The starting design, an antibody Fv, had no reliably predicted position on its target, an HPr domain-containing protein from an unclassified Geomicrobium. All structures and binding effects described here were computed, not measured. Residues are numbered sequentially along each chain.

Target sequence: MREAQIITIQLDENQTIFELSHCLSRYKSEVFVKKRVGGALYDVNLKSVLGLINLQLKNDDVVTVYAVGHDSREAVEAAVDFLS

Starting design: VH: EVQLQESGPSLVKPSQTLSLTCSVTGDYSFILKKSWIRKFPGNKLEYMGYIKYTGYTYYHPSLKSRISITRDTSKNQYYLQLNSVTTEDTATYYCASNQTTVWGAGTTVTVSS VL: DIVLTQSPATLSVTPGDSVSLSCRASQSIDEVLHWYQQKSHESPRLLIKYASQLQSGIPSRFSGSGSGTDFTLSINSVETEDFGMYFCQQSFRRPYTFGGGTKLEIK

The two are predicted to dock like this:
């Protein structure tokens, strides 16, 4: 199963990318974010702390969040809730 | 399927505090942001703010000094408190979940002497 | 604040007509524009997310388009159950804002 949503990033100052990775560990689906930076397309696993650091998500970025797996709907909903 | 129902007083006097409850039922997969939106007479909608599953809150700047959004996760209830109300706070109040995909039925609150 | 201006304020049509409702943003909001329907005595219902993503359970006669500042909700062959209020809403930047609405009414 694959689910995807396009969102605008709205992180509060007390949220961290480590919290996101930890929150998503409860889902079996792989969860990703796609973002274009300067012409480069980044497609990063949200459960990967290193990938998240390299992506440098900023508020007001427009990204696609998607997941692949049997709990993909729940996983996307959780990621979107965190990121927007 | 998630369902939301607002409750609280239908009449509040000026300068008092408006307190509303959003009761949420449905499957666990609905633990998402809960938002409060109001619709004024004349069909103007205002997004008042939200509370995230993690407990973080956001408030509309014009309301920030007098709004509070809180929750009791054990009861699956979400609360709106609006202090120092005036007649301009007369509106239908809605709670919503899943990025305003699902809305409660709404509760109409009149602020009048 | 990002202002959303909806036009026309009222649109009177006969069932079977095809219609377009406009929402214009005061600054670019990319595709982060959502459309809601509100019928008399009901709560709002989400029709379209992100300018063009039709929601589950919404009839295919509804469609959305646009990017940047100009957005359109289209209803192909209006049915009697479609009459009511339509609102656009942006979630590109906080505070999130709604348009003033378009009333779709029977001619």
């Amino acid at each position: 199963m694959r689910e995807a949503q396009i969102i605008t990033i709205q992180l509060d100052e007390n949220q961290t990318i480590f919290e996101l990775s930890h929150c998503l560990s409860r889902y079996k689906s792989e969860v990703f974010v796609k973002k274009r930076v300067g012409g480069a397309l980044y497609d990063v696993n949200l459960k990967s702390v290193l990938g998240l650091i390299n992506l440098q998500l900023k508020n007001d970025d427009v990204v696609t969040v998607y997941a692949v797996g049997h709990d993909s709907r729940e996983a996307v909903e959780a990621a979107v809730d965190f990121l927007s | 399927e998630v369902q939301l129902q607002e409750s609280g007083p239908s009449l509040v006097k000026p300068s008092q505090t408006l307190s509303l409850t959003c009761s949420v039922t449905g499957d666990y997969s609905f633990i998402l942001k809960k938002s409060w939106i109001r619709k004024f007479p004349g069909n103007k909608l205002e997004y008042m703010g939200y509370i995230k599953y993690t407990g973080y809150t956001y408030y509309h700047p014009s309301l920030k000094s007098r709004i509070s959004i809180t929750r009791d996760t054990s009861k699956n209830q979400y609360y709106l408190q609006l202090n120092s109300v005036t007649t301009e706070d007369t509106a239908t109040y809605y709670c919503a979940s899943n990025q305003t995909t699902v809305w409660g039925a709404g509760t109409t609150v009149t602020v009048s002497s | 604040d990002i202002v959303l201006t909806q036009s026309p304020a009222t649109l009177s049509v006969t069932p079977g007509d095809s219609v377009s409702l406009s929402c214009r943003a005061s600054q670019s909001i990319d595709e982060v524009l959502h459309w809601y329907q509100q019928k008399s005595h009901e709560s709002p219902r989400l029709l379209i997310k992100y300018a063009s993503q039709l929601q589950s359970g919404i009839p295919s006669r509804f469609s959305g388009s646009g990017s940047g500042t100009d957005f359109t909700l289209s209803i192909n062959s209006v049915e009697t159950e479609d009459f009511g209020m339509y609102f656009c809403q942006q979630s590109f930047r906080r505070p999130y804002t709604f348009g003033g609405g378009t009333k779709l009414e029977i001619k």

Light-chain Q53S, in CDR-L2, raised the predicted affinity above that of the starting design. The Fv now took a defined pose, with Ser53 just grazing target Glu3 and Arg73. So faint a contact did not explain the gain, although the shorter side chain may have been easier to accommodate. This candidate became the template, the best design so far and the base for further edits.

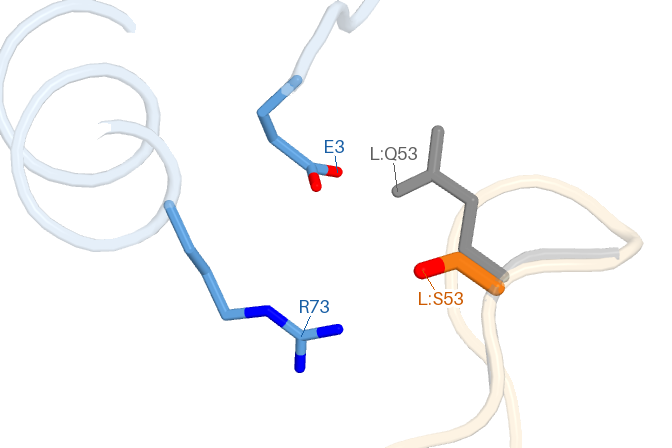
Light-chain Q53S near target Glu3 and Arg73, with the old binder laid onto the new pose, the old side chain gray, the new one orange and target residues blue. In every panel, a dashed line is a polar contact in that particular model; the text goes by what most predictions agree on, which may be fewer bonds.

Heavy-chain F30D with light-chain V32Q and F92L was evaluated for binding, and the prediction was neutral. In CDR-H1, neither Phe30 nor Asp30 steadily engaged the target. In CDR-L1, Gln32 hydrogen-bonded to the backbone of target Ile6, which valine had only brushed. In CDR-L3, Leu92 rested on target Thr8 but lacked the phenylalanine's backbone hydrogen bond to it and its packing on target Val62. Gains and losses may have cancelled, and the template was kept.

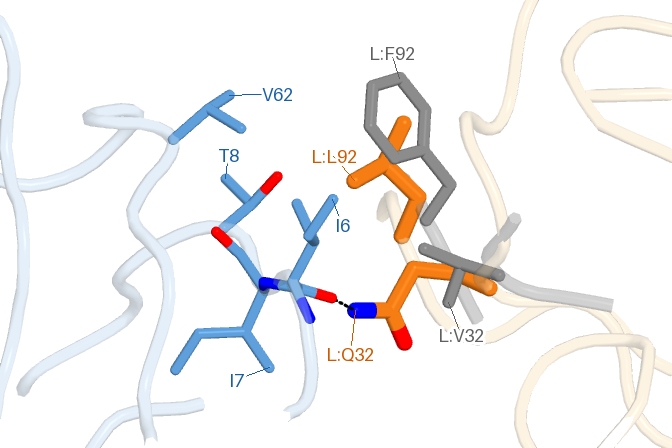
Light-chain F92L and V32Q with target Ile6, Ile7, Thr8 and Val62.

Light-chain E31K gave essentially no change in predicted binding. Neither side chain at this CDR-L1 position held a steady target contact, which may be why charge reversal was tolerated. A salt bridge appeared elsewhere, between heavy-chain Lys33 and target Asp81, but the edit was not retained.

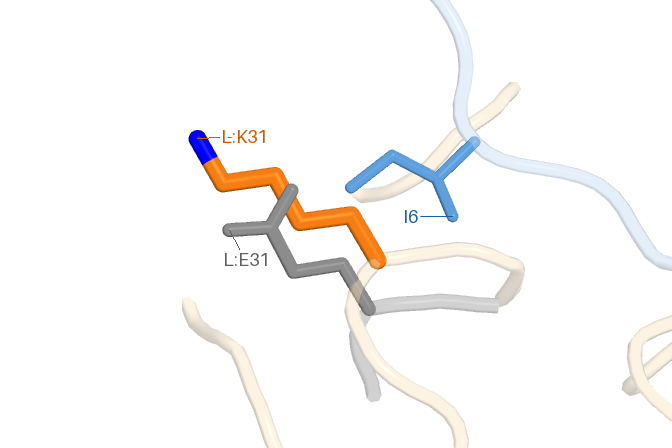
Light-chain E31K with target Ile6.

The candidate with heavy-chain Y56Q and Q99Y and light-chain R94Q had lower predicted affinity than the template. In the template, Tyr56 (CDR-H2) lay against target Asp12, Gln99 (CDR-H3) lay against target Val80, and Arg94 (CDR-L3) hydrogen-bonded to target Gln10. With all three replaced, the Fv could not be placed reliably, and no single edit could be blamed.

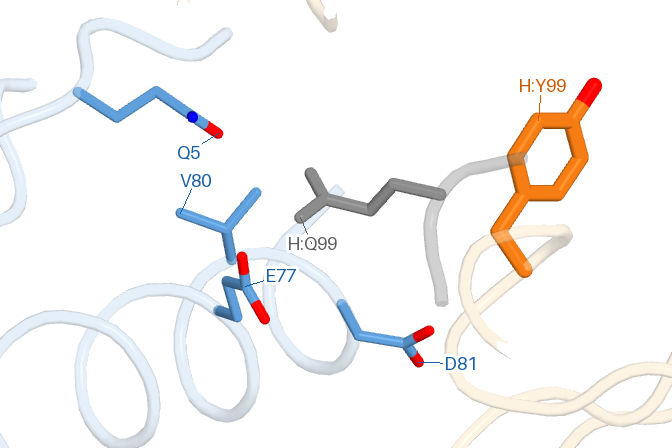
Heavy-chain Q99Y with target Gln5, Glu77, Val80 and Asp81.

For heavy-chain Y56Q paired with light-chain Y50L, the computed effect was unfavorable. The pose was again uncertain. Tyr50 in CDR-L2 had packed against and hydrogen-bonded to target Gln5, a bond that a leucine side chain cannot make. Y56Q was shared with the preceding candidate but was not tested alone.

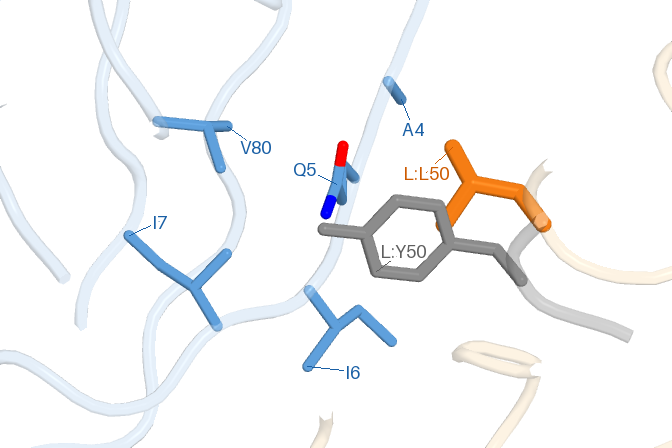
Light-chain Y50L with target Gln5, Ile6 and Val80.

Heavy-chain F30W and Y53F with light-chain F92L gave a better predicted binder. In CDR-H2, Tyr53 had made no steady contact, whereas Phe53 packed against target Phe82, plausibly because a ring without a hydroxyl suited that nonpolar neighbor. Trp30 remained unengaged, and Leu92 preserved the contacts with target Thr8 and Val62. Light-chain Glu31 and Val32 also settled against target Ile6. All three edits entered the template, their separate contributions unresolved.

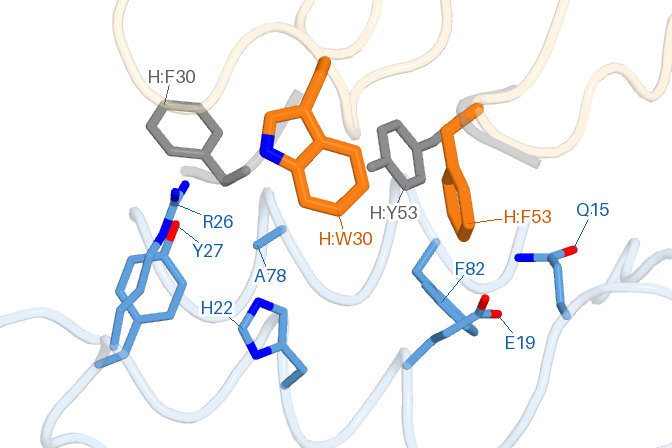
Heavy-chain Y53F and F30W with target Glu19, His22, Arg26 and Phe82.

With heavy-chain Y28E and K33Y and light-chain L92I, modelled affinity fell far below that of the template. No dependable pose remained. Tyr28 in CDR-H1 had lacked a steady contact, but Lys33 in the same loop had hydrogen-bonded to target Ser84 and, through its backbone, to target Asp81. A bulky neutral ring may have fitted poorly at this acidic site, though the branched Ile92 could also have disturbed the backbone bond to target Thr8.

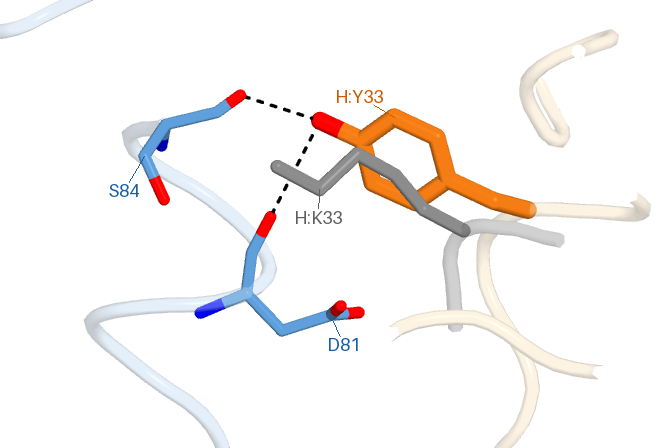
Heavy-chain K33Y with target Asp81 and Ser84.

Heavy-chain Y28F and L32M, both in CDR-H1, were assessed together, and the predicted effect was neutral. Phe28 gained packing on target Arg26, while Met32 leaned on target Asp81 as leucine had, still offering no good partner for its carboxylate. The template was unchanged.

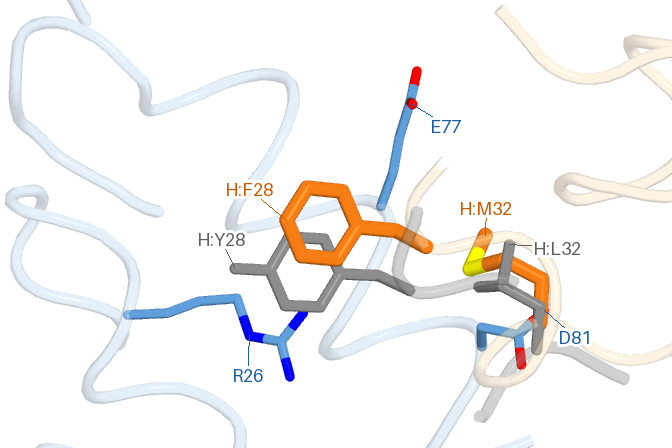
Heavy-chain L32M and Y28F with target Arg26, Glu77 and Asp81.

Heavy-chain K33M with light-chain E31D and R93I produced a far worse predicted binder. The Fv lost its defined pose. Glu31 had packed on target Ile6, and Arg93 in CDR-L3 had only skimmed target Thr8 and Val62. Methionine approximates lysine's shape without its charged amine, so this result again suggested a role for Lys33 near target Asp81 and Ser84, without isolating it.

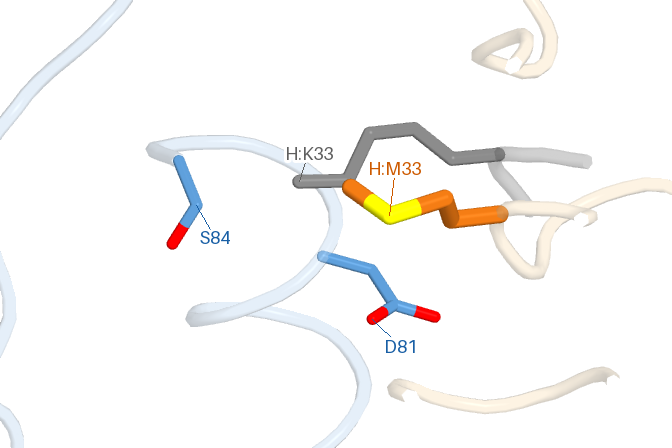
Heavy-chain K33M with target Asp81 and Ser84.

The expected affinity of the candidate with heavy-chain L32H and Y56S was far higher than the template's. Where leucine had merely rested on target Asp81, His32 hydrogen-bonded to it and packed against target Glu77. Ser56 likewise replaced the tyrosine's packing on target Asp12 with a hydrogen bond, and it contacted target Gln15. Heavy-chain Trp30 and Ile31 also gained packing on target His22 and Ala78, respectively. Giving both carboxylates polar partners probably helped, though the credit could not be divided. This candidate became the template.

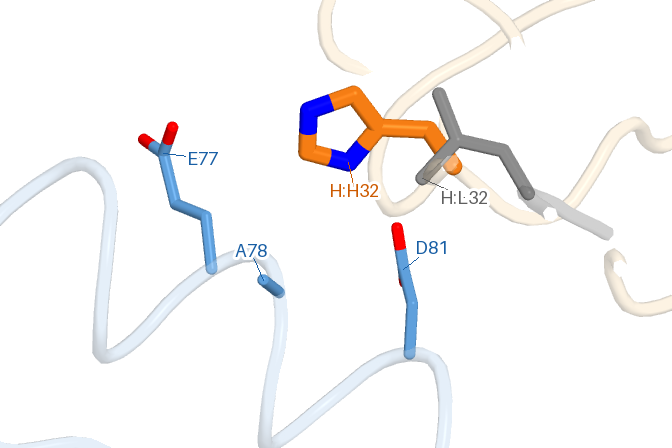
Heavy-chain L32H with target Glu77, Ala78 and Asp81.

Heavy-chain N98V, in CDR-H3, was evaluated next, and the computed effect was neutral. Asn98 had hydrogen-bonded to and packed against target Glu77, which valine scarcely reached. Heavy-chain Gln99 shifted its packing from target Val80 to Glu77, perhaps compensating. The template kept asparagine.

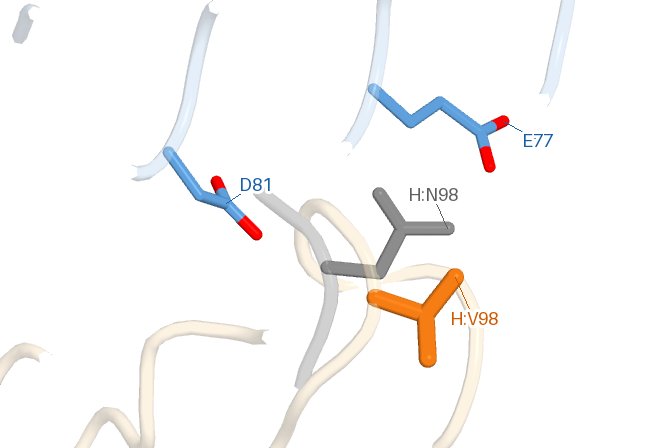
Heavy-chain N98V with target Glu77 and Asp81.

Heavy-chain K52R, in CDR-H2, made a much poorer predicted binder. Arginine kept the lysine's hydrogen bonds to target Gln15 and the backbones of target Gln10 and Phe82, and its new contacts included a salt bridge to target Asp12. However, heavy-chain His32 lost its hydrogen bond to target Asp81, and heavy-chain Tyr50 lost one to the backbone of target Ser84. The larger guanidinium group may have gained its contacts at its neighbors' expense.

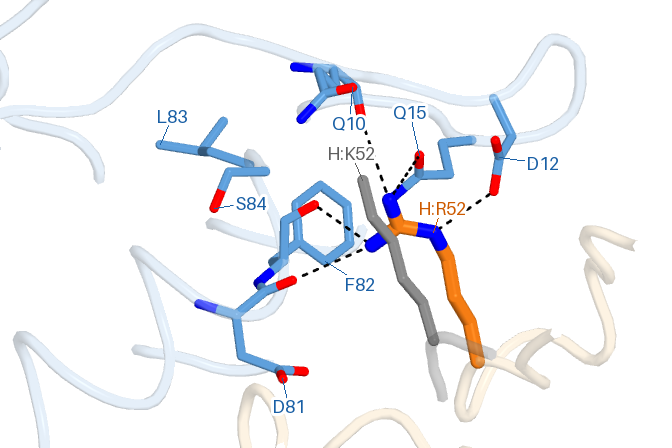
Heavy-chain K52R with target Gln10, Asp12, Gln15, Asp81 and Phe82.

Compared with the template, the heavy-chain T54Y candidate had far lower predicted affinity. Thr54 in CDR-H2 had nestled among target Gln15, Glu19 and Phe82, and tyrosine kept only the latter two. Heavy-chain Trp30, Lys52 and Phe53 each lost some packing as well, suggesting that the ring was too large for the site.

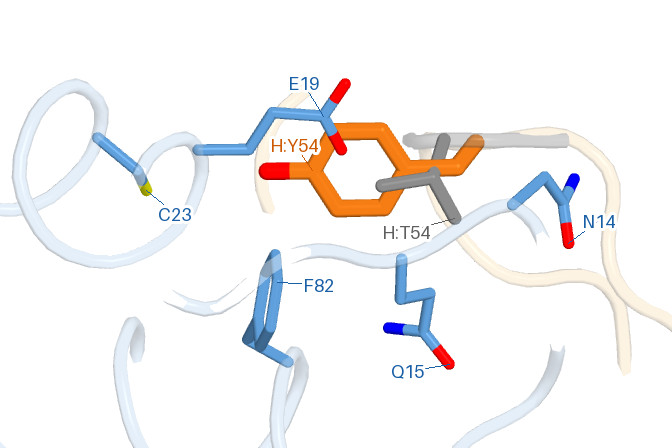
Heavy-chain T54Y with target Gln15, Glu19 and Phe82.

For heavy-chain T54V with light-chain R94Q, the prediction was strongly unfavorable. Valine, similar to threonine in size but lacking its hydroxyl, lost contact with target Glu19, and heavy-chain Phe53 came away from target Glu19 and Phe82. Gln94 still touched target Gln10 but lacked the arginine's hydrogen bond. Either edit, or both, could have been responsible.

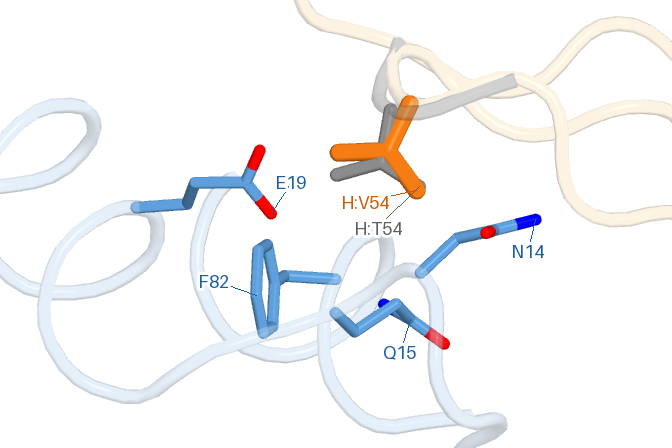
Heavy-chain T54V with target Asn14, Gln15, Glu19 and Phe82.

Light-chain L92M yielded a far weaker binder in the prediction. Like leucine, methionine made a backbone hydrogen bond to target Thr8 and packed against target Val62, so the contacts did not explain the drop.

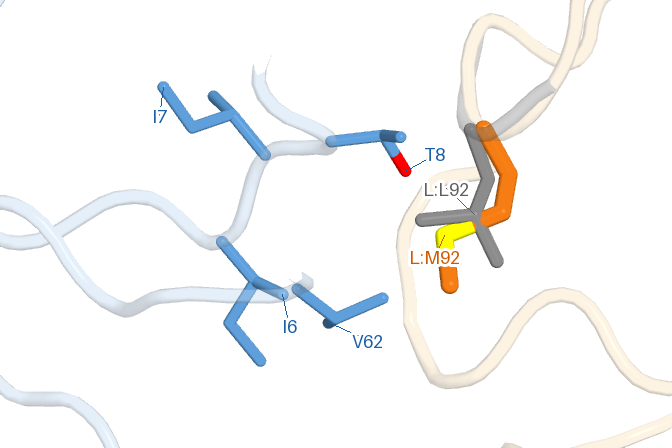
Light-chain L92M with target Ile6, Ile7, Thr8 and Val62.

Heavy-chain W30Q with H32Y left the computed affinity far below the template's. Gln30 gave up the tryptophan's packing on target His22. Tyr32 lay against target Asp81 without the histidine's hydrogen bond or its contact with target Glu77. Heavy-chain Tyr28 and Thr54 also lost packing, so the paired edits appeared to loosen both CDR-H1 and CDR-H2.

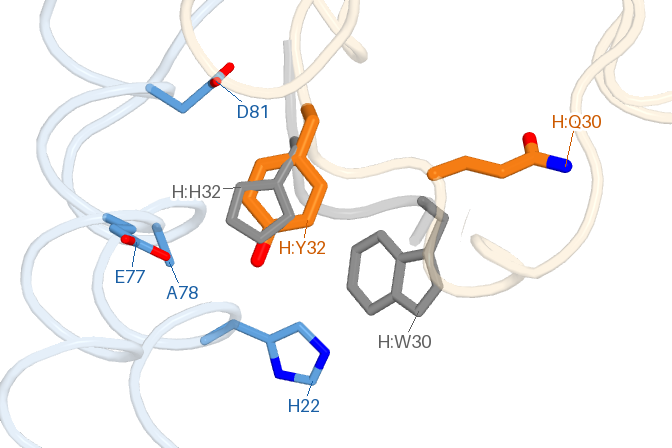
Heavy-chain H32Y and W30Q with target His22, Glu77, Ala78 and Asp81.

The best design overall carried heavy-chain F30W, L32H, Y53F and Y56S with light-chain Q53S and F92L. It had a confidently modelled interface and was predicted to bind far better than the starting design.

Final design: VH: EVQLQESGPSLVKPSQTLSLTCSVTGDYSWIHKKSWIRKFPGNKLEYMGYIKFTGSTYYHPSLKSRISITRDTSKNQYYLQLNSVTTEDTATYYCASNQTTVWGAGTTVTVSS VL: DIVLTQSPATLSVTPGDSVSLSCRASQSIDEVLHWYQQKSHESPRLLIKYASSLQSGIPSRFSGSGSGTDFTLSINSVETEDFGMYFCQQSLRRPYTFGGGTKLEIK

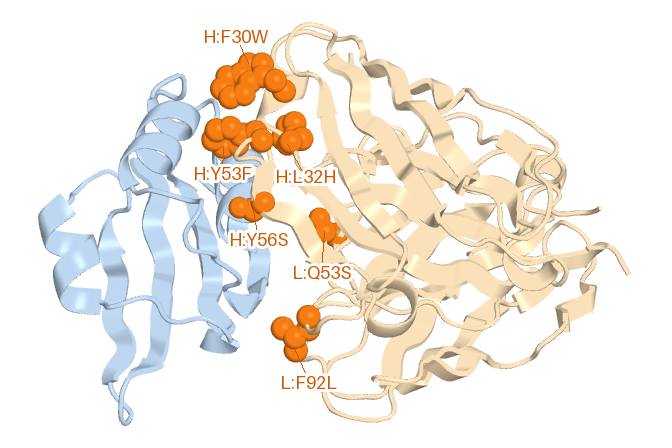
The final complex, with the target pale blue, the binder pale orange and side chains that differ from the start as orange spheres.

On this target, the predictions favored hydrogen-bonding side chains opposite the acidic residues: heavy-chain His32 and Gln99 at target Asp81, with Lys33 alongside, and a small heavy-chain Ser56 at target Asp12. The favored design also set aromatic rings against the helices, heavy-chain Trp30 on target His22 and heavy-chain Phe53 on target Glu19, Cys23 and Phe82. Near target Gln15, single edits supported heavy-chain Lys52 over arginine and a compact Thr54 over tyrosine. Along the target's strands and adjoining loop, light-chain Tyr50 hydrogen-bonded to target Gln5 and Ile6, light-chain Leu92 met target Thr8 and Val62, and light-chain Arg94 hydrogen-bonded to target Gln10.

Light-chain position 31 and heavy-chain position 98 each tolerated a substitution without predicted benefit. The clearest changes to avoid were added bulk at heavy-chain positions 52 and 54 and methionine at light-chain position 92. Replacing heavy-chain Trp30, His32 or Lys33, or light-chain Tyr50 or Arg94, was also disfavored, although that evidence came only from combined edits.